Designing a minibinder against the C-terminal domain of CapF

This site poses a problem of mixed chemistry. Its strands offer backbone groups that need hydrogen-bond partners and nonpolar side chains that favor burial, while charged and polar residues lie close by. A binder has to cover the greasy surface without stranding polar groups away from water.

The target is a Thermodesulfobacteriota protein containing the C-terminal domain of the capsular polysaccharide assembling protein CapF. Every structure and every effect on binding described here comes from computation, and none from experiment.

Target sequence: MNQGKSQIITKLLEEISGEIVPIYSDERGQVRDFGCISVEGLHVVEMKSGSARGNHVHDRDEIMCVIGGSGICEINVEDETTHKKESIIVEGDMKAYRIRAGIRHIVRNIGNKTFYLVCFCEKS

Starting 88-residue binder: GELTYEDATTLEDAERFARQIIRRFVRVDGKTVRVTAFEDDDGDVAFALLVLTDEDGDVSRAILDFEGDQPTLSFFGDDPDLFIPPDQ

Modelled complex:
Amino acid sequence: MNQGKSQIITKLLEEISGEIVPIYSDERGQVRDFGCISVEGLHVVEMKSGSARGNHVHDRDEIMCVIGGSGICEINVEDETTHKKESIIVEGDMKAYRIRAGIRHIVRNIGNKTFYLVCFCEKS
Amino acid sequence: GELTYEDATTLEDAERFARQIIRRFVRVDGKTVRVTAFEDDDGDVAFALLVLTDEDGDVSRAILDFEGDQPTLSFFGDDPDLFIPPDQ
């Protein structure tokens, strides 16, 4: 039986960091693999405490990695057609999310330390 | 000698360390490896971004995180020629 209330969460803002497991570890560190994702449009965004960035919509899916996770990242998204909204608080480091095409997004630093976003678009 | 993780405290040394450590996990022969390191608010290295381009122009990307007790490499994009030693 279909439940209409849950479908937006998995489409608008999908955490993909849970699909990634350490594939190798030794005394020198860990290696993790995000899978075979062909990407383009790489950029790094510095997020100082109290700042907000974004409030735009892309015509392609975007992958966003939140790095420096002792900061507190809030992600707000809105479907431009339906006006449905979703908001999450990202805590921890190296969290990754997919933001679907047509979804408006704003990222806020609500903590007291800088974090970074590494953003790129997936080739379709 | 080689830089240790603990010695890589400047952007330049972090970039050099990132080049060192990537060679353990990726066949870098014939690839261009570009590395950029970034600082946190206290001026400590936070992470390095690695972009590897092969002879055909295929690109792979990795992030080396300096936040924890050990370096963590996370790969994404096109697959590199990954060489991971056997579990021994």

Each candidate is made from, and compared with, the best design so far, called the reference. Mutations are always in the binder.

1. Mutating phenylalanine 75 to tyrosine, in strand 4, is predicted to be harmful. Phe75 rests against target Val31, and its backbone hydrogen-bonds to target Arg32 and Phe34. The candidate cannot be placed reliably on the target, so its contacts are unknown. Possibly the added hydroxyl suits this nonpolar spot poorly. Phe75 stays.

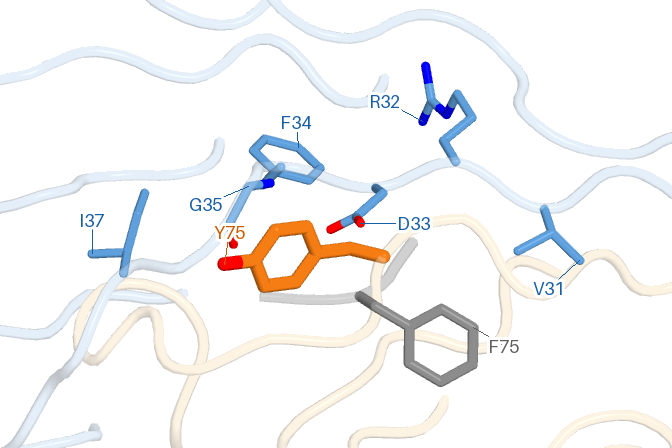
Phenylalanine 75 to tyrosine, overlaid on the reference pose near target Val31, Arg32 and Phe34, with the old side chain gray, the new one orange and target residues blue. Each close-up shows one of several predicted models, with close polar atoms joined by dashes; the text counts only contacts that most of the models share.

2. Glutamine 70 to arginine, in the loop before strand 4, is predicted to be very helpful. Gln70 hydrogen-bonds to the backbone of target Glu27 and touches Gly29. Arg70 instead bonds to target Ser25, Gln30 and the Asp26 backbone, while lying against Glu27 and Gly29. Its long reach and multiple donors probably suit this oxygen-rich turn. Elsewhere, binder Ala46 and Phe47 gain contact with target Gly68. This candidate becomes the reference.

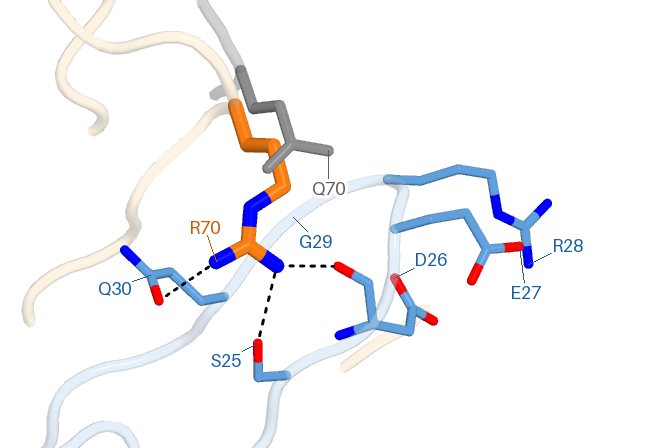
Glutamine 70 to arginine beside target Ser25, Asp26, Glu27 and Gln30.

3. Aspartate 65 to isoleucine, in strand 3, is predicted to be harmless, with no real gain. Asp65 touches target Ile67 and sits near the similarly charged Asp93. Ile65 removes that charge and meets target Met94, but the contacts with target Gly68 disappear, perhaps offsetting any benefit. The reference stands.

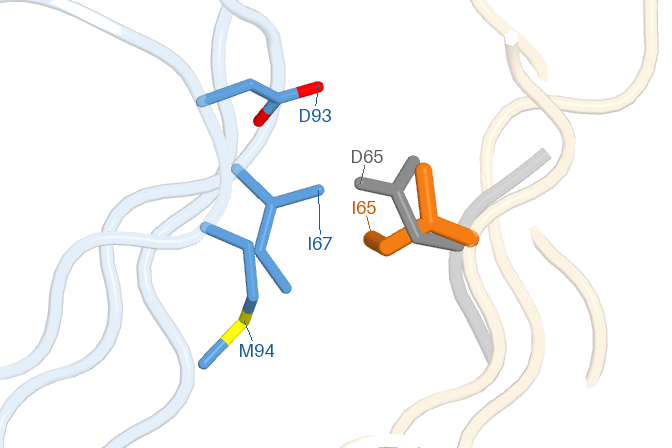
Aspartate 65 to isoleucine near target Ile67, Asp93 and Met94.

4. Changing glutamate 2 to aspartate, in the N-terminal loop, is predicted to be harmful. Neither residue makes lasting contact with the target, so the interface does not explain the result. Glu2 is retained.

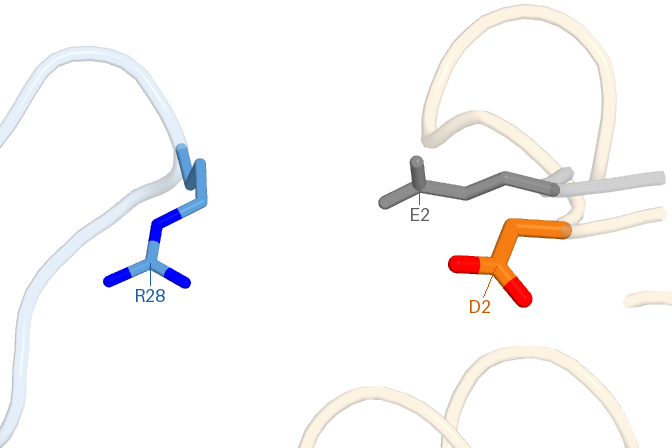
Glutamate 2 to aspartate, shown with target Arg28.

5. Together, leucine 73 to isoleucine and phenylalanine 75 to methionine are predicted to be very harmful. In the reference, both strand 4 residues touch target Val31, and their backbones pair with the target strand at Gln30, Arg32 and Phe34. The candidate has no dependable binding pose. Reshaping both side chains may unsettle the pairing, though this comparison cannot divide the blame. Neither mutation is kept.

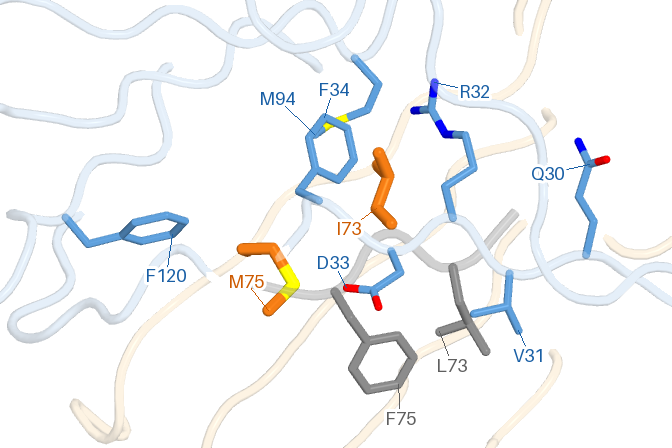
Leucine 73 to isoleucine and phenylalanine 75 to methionine, overlaid on the reference pose along target Gln30 to Phe34.

6. Arginine 61 to valine with aspartate 65 to serine, both in strand 3, is predicted to be helpful. Arg61 touches target Val39 and Phe120 and hydrogen-bonds to the Gly41 backbone. Val61 sits against target Val39 and Leu42, and binder Val59 and Val51 join that nonpolar cluster. Ser65 gives up contact with target Ile67 but removes the negative charge near Asp93. Snugger packing, reduced repulsion or both could account for the gain. Both mutations enter the new reference.

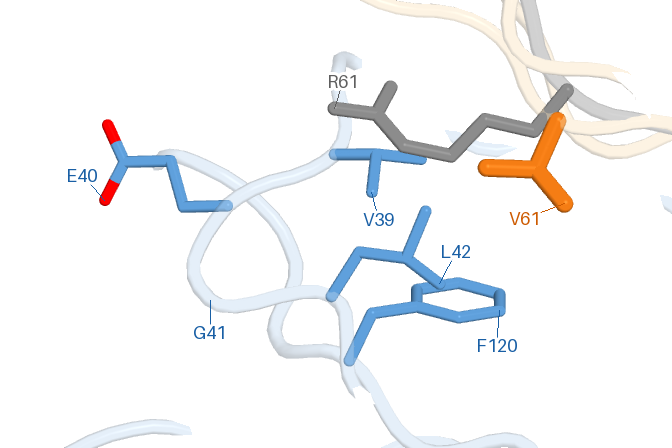
Arginine 61 to valine among target Val39, Gly41, Leu42 and Phe120.

7. The loop mutations glutamate 67 to glutamine and proline 85 to valine are together predicted to be harmless. Gln67 keeps Glu67's contact with target Asp93, sheds the matching charge and also reaches Gly68. Position 85 stays clear of the target with either residue. Relieving this repulsion apparently offers little in this pairing, and the reference is unchanged.

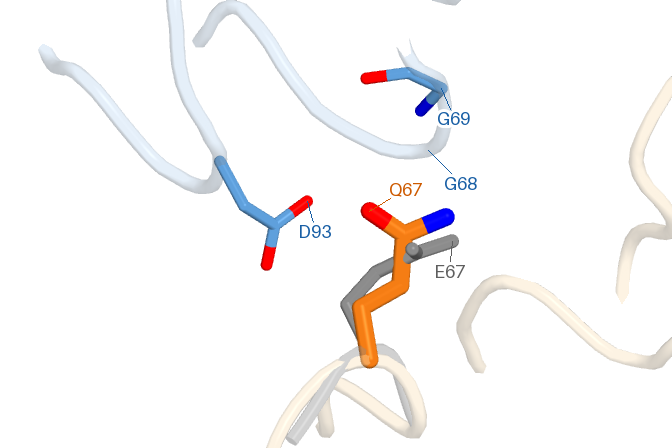
Glutamate 67 to glutamine near target Gly68 and Asp93.

8. Leucine 73 to phenylalanine is predicted to be harmless. Like leucine, the ring touches target Val31, and the strand 4 backbone still bonds to target Gln30 and Arg32. There seems to be room for a larger nonpolar group but no reward for it, so Leu73 remains.

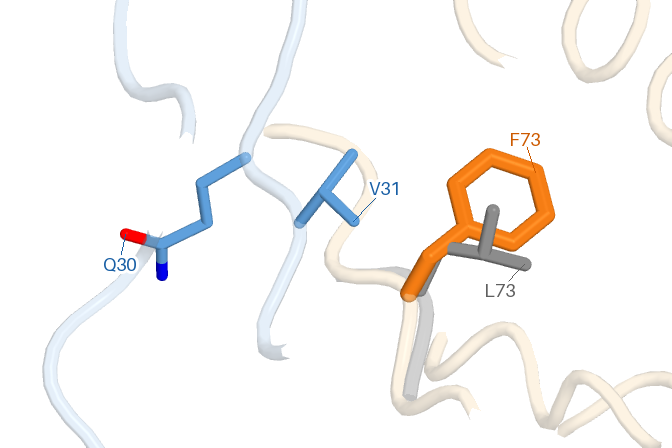
Leucine 73 to phenylalanine beside target Gln30 and Val31.

9. Combining aspartate 42 to tryptophan with valine 61 to arginine is predicted to be very harmful. In its loop, Asp42 only grazes target Lys113, whereas Trp42 leans against it. On strand 3, Arg61 keeps target Leu42 but loses Val39. Binder Val51 and Val59 also lose their nonpolar contacts, and binder Asp58 its salt bridge to target Lys123. A long, charged side chain may disrupt the cluster seen in candidate 6, although tryptophan could share the blame. Both mutations are dropped.

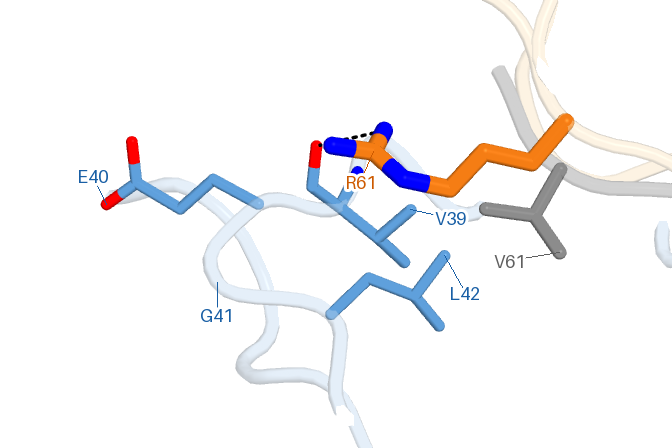
Valine 61 to arginine near target Val39 and Leu42.

10. On its own, phenylalanine 75 to methionine is predicted to be harmless. The backbone bonds to target Arg32 and Phe34 persist, and Met75 reaches target Val31, which Phe75 no longer steadily touches in this reference. An aromatic ring thus seems dispensable. This casts suspicion on Ile73, or on the combination, in candidate 5, though the reference has changed since. Phe75 is kept.

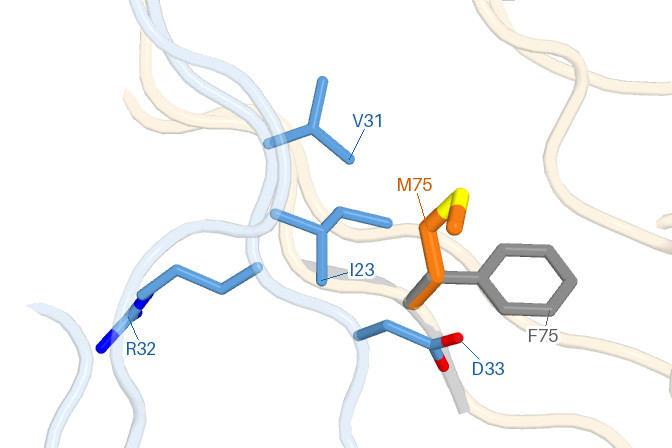
Phenylalanine 75 to methionine near target Val31 and Arg32.

11. Proline 86 to valine, in the C-terminal loop, is predicted to be harmless. Both small nonpolar residues lie against target Tyr24, suggesting that this contact does not need proline's rigidity. The reference stays.

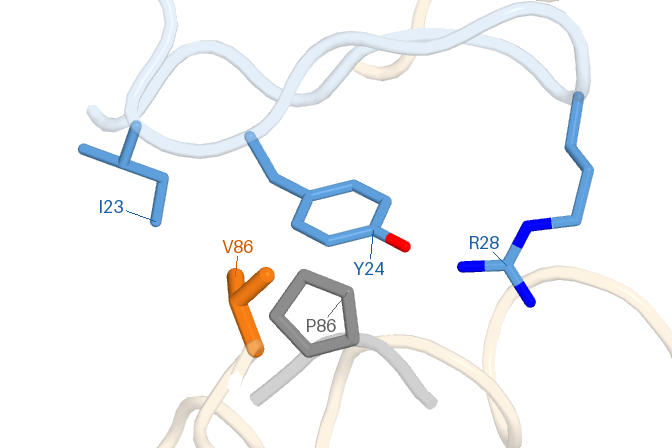
Proline 86 to valine beside target Tyr24.

12. Aspartate 58 to serine, paired with proline 85 to tryptophan, is predicted to be harmless. Ser58, in strand 3, forfeits the salt bridge to target Lys123. Trp85, in the tail, just brushes target Ile23, where proline makes no contact. Either both effects are small or they cancel. Neither mutation is carried forward.

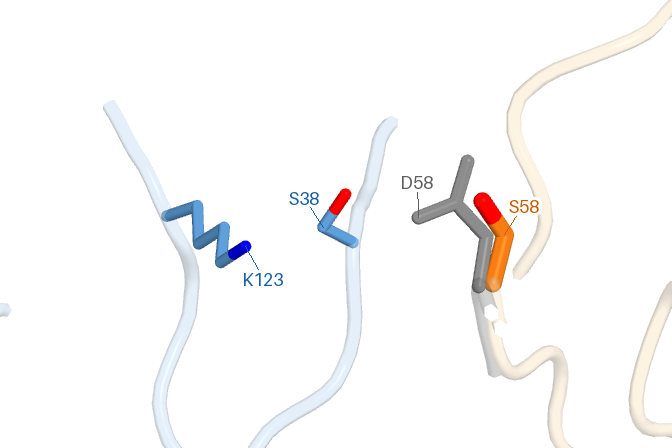
Aspartate 58 to serine near target Ser38 and Lys123.

13. In the loop after strand 1, aspartate 41 to threonine is predicted to be harmless. Asp41 hydrogen-bonds to both the side chain and backbone of target Thr114. Thr41 keeps the backbone bond and touches target Lys113, so a small neutral polar residue seems sufficient. The reference retains Asp41.

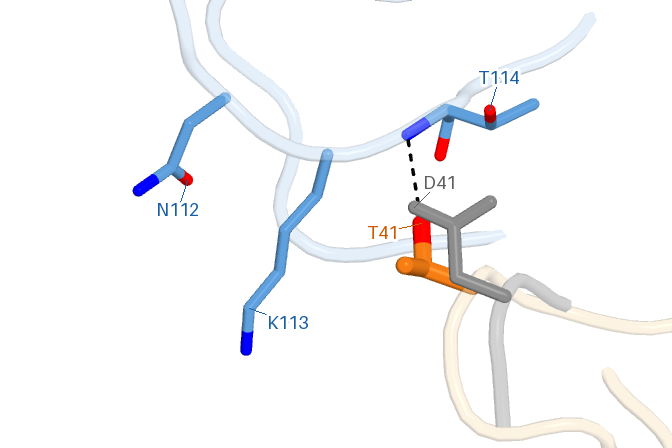
Aspartate 41 to threonine beside target Lys113 and Thr114.

14. Leucine 73 to phenylalanine plus serine 74 to isoleucine, in strand 4, is predicted to be harmful. Phe73 keeps its backbone bonds but loses target Val31, while Ile74 touches target Phe34 and Met94 just as serine does. Binder Thr72 loses its hydrogen bond to target Gln30, and binder Ile63 leaves Met94. Since Phe73 alone is tolerated, Ile74 is implicated, by itself or in combination, and its bulk may shift the strand. The candidate is set aside.

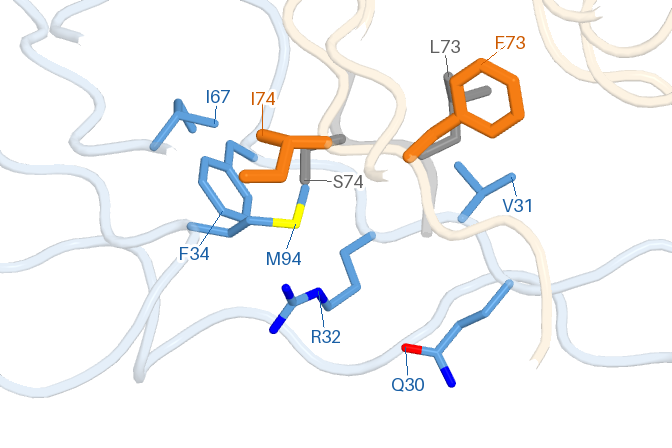
Leucine 73 to phenylalanine and serine 74 to isoleucine near target Val31, Phe34 and Met94.

15. Phenylalanine 47 to isoleucine, in strand 2, is predicted to be very harmful. Phe47 spans target Ile67, Gly68, Tyr116 and Val118. Ile47 reaches only Ile67 and Tyr116, and binder Ala46 also loses Gly68. Being nonpolar is evidently not enough here: the patch probably needs the breadth of a flat ring. Phe47 stays.

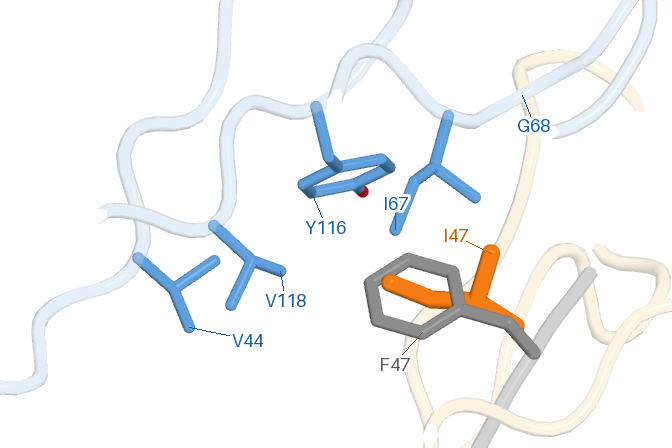
Phenylalanine 47 to isoleucine against target Ile67, Gly68, Tyr116 and Val118.

16. Phenylalanine 83 to tryptophan, in the C-terminal loop, is predicted to be harmless. Phe83 touches target Ile23, Val31 and Asp33, while Trp83 settles against none of them. The tail's contacts may therefore contribute little. The reference is unchanged.

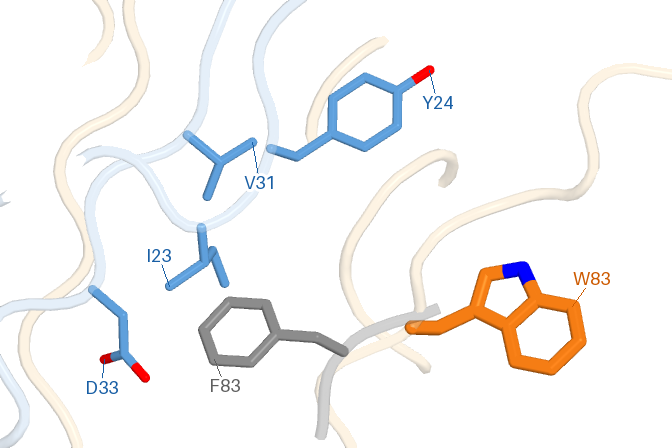
Phenylalanine 83 to tryptophan near target Ile23, Val31 and Asp33.

The best design overall is candidate 6, carrying glutamine 70 to arginine, arginine 61 to valine and aspartate 65 to serine. Its modelled interface is confident, and it is predicted to bind far better than the start.

Final sequence: GELTYEDATTLEDAERFARQIIRRFVRVDGKTVRVTAFEDDDGDVAFALLVLTDEDGDVSVAILSFEGDRPTLSFFGDDPDLFIPPDQ

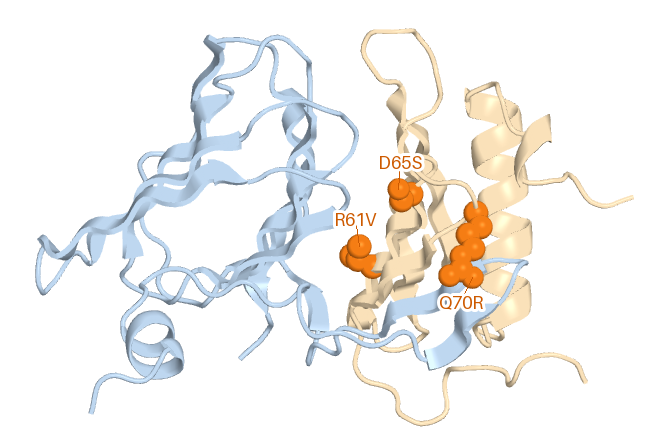
The final complex, with the target pale blue, the binder pale orange and side chains that differ from the start as orange spheres.

The predictions favor a binder that pairs its strand 4 backbone with target Gln30, Arg32 and Phe34 and covers the neighboring nonpolar surface. They favor a broad aromatic ring at binder position 47, over target Ile67, Gly68, Tyr116 and Val118, and a long hydrogen-bond donor, arginine, at 70, facing the turn from target Ser25 to Gln30. Compact valine at 61, against target Val39 and Leu42, is favored together with neutral serine at 65. Along strand 4, leucine or phenylalanine suits 73, small serine suits 74, and phenylalanine or methionine suits 75. Binder Phe38, Ile63 and Phe76 also cover nonpolar target surface, but are untested.

The mutations to avoid are isoleucine at 47, tyrosine at 75 and, for unexplained reasons, aspartate at 2. Isoleucine at 73 or 74 and arginine at 61 with tryptophan at 42 are also disfavored, on evidence from double mutations. Removing a like charge does not reliably help, and the substitutions tried at 41, 58, 67 and in the C-terminal tail leave predicted binding about the same.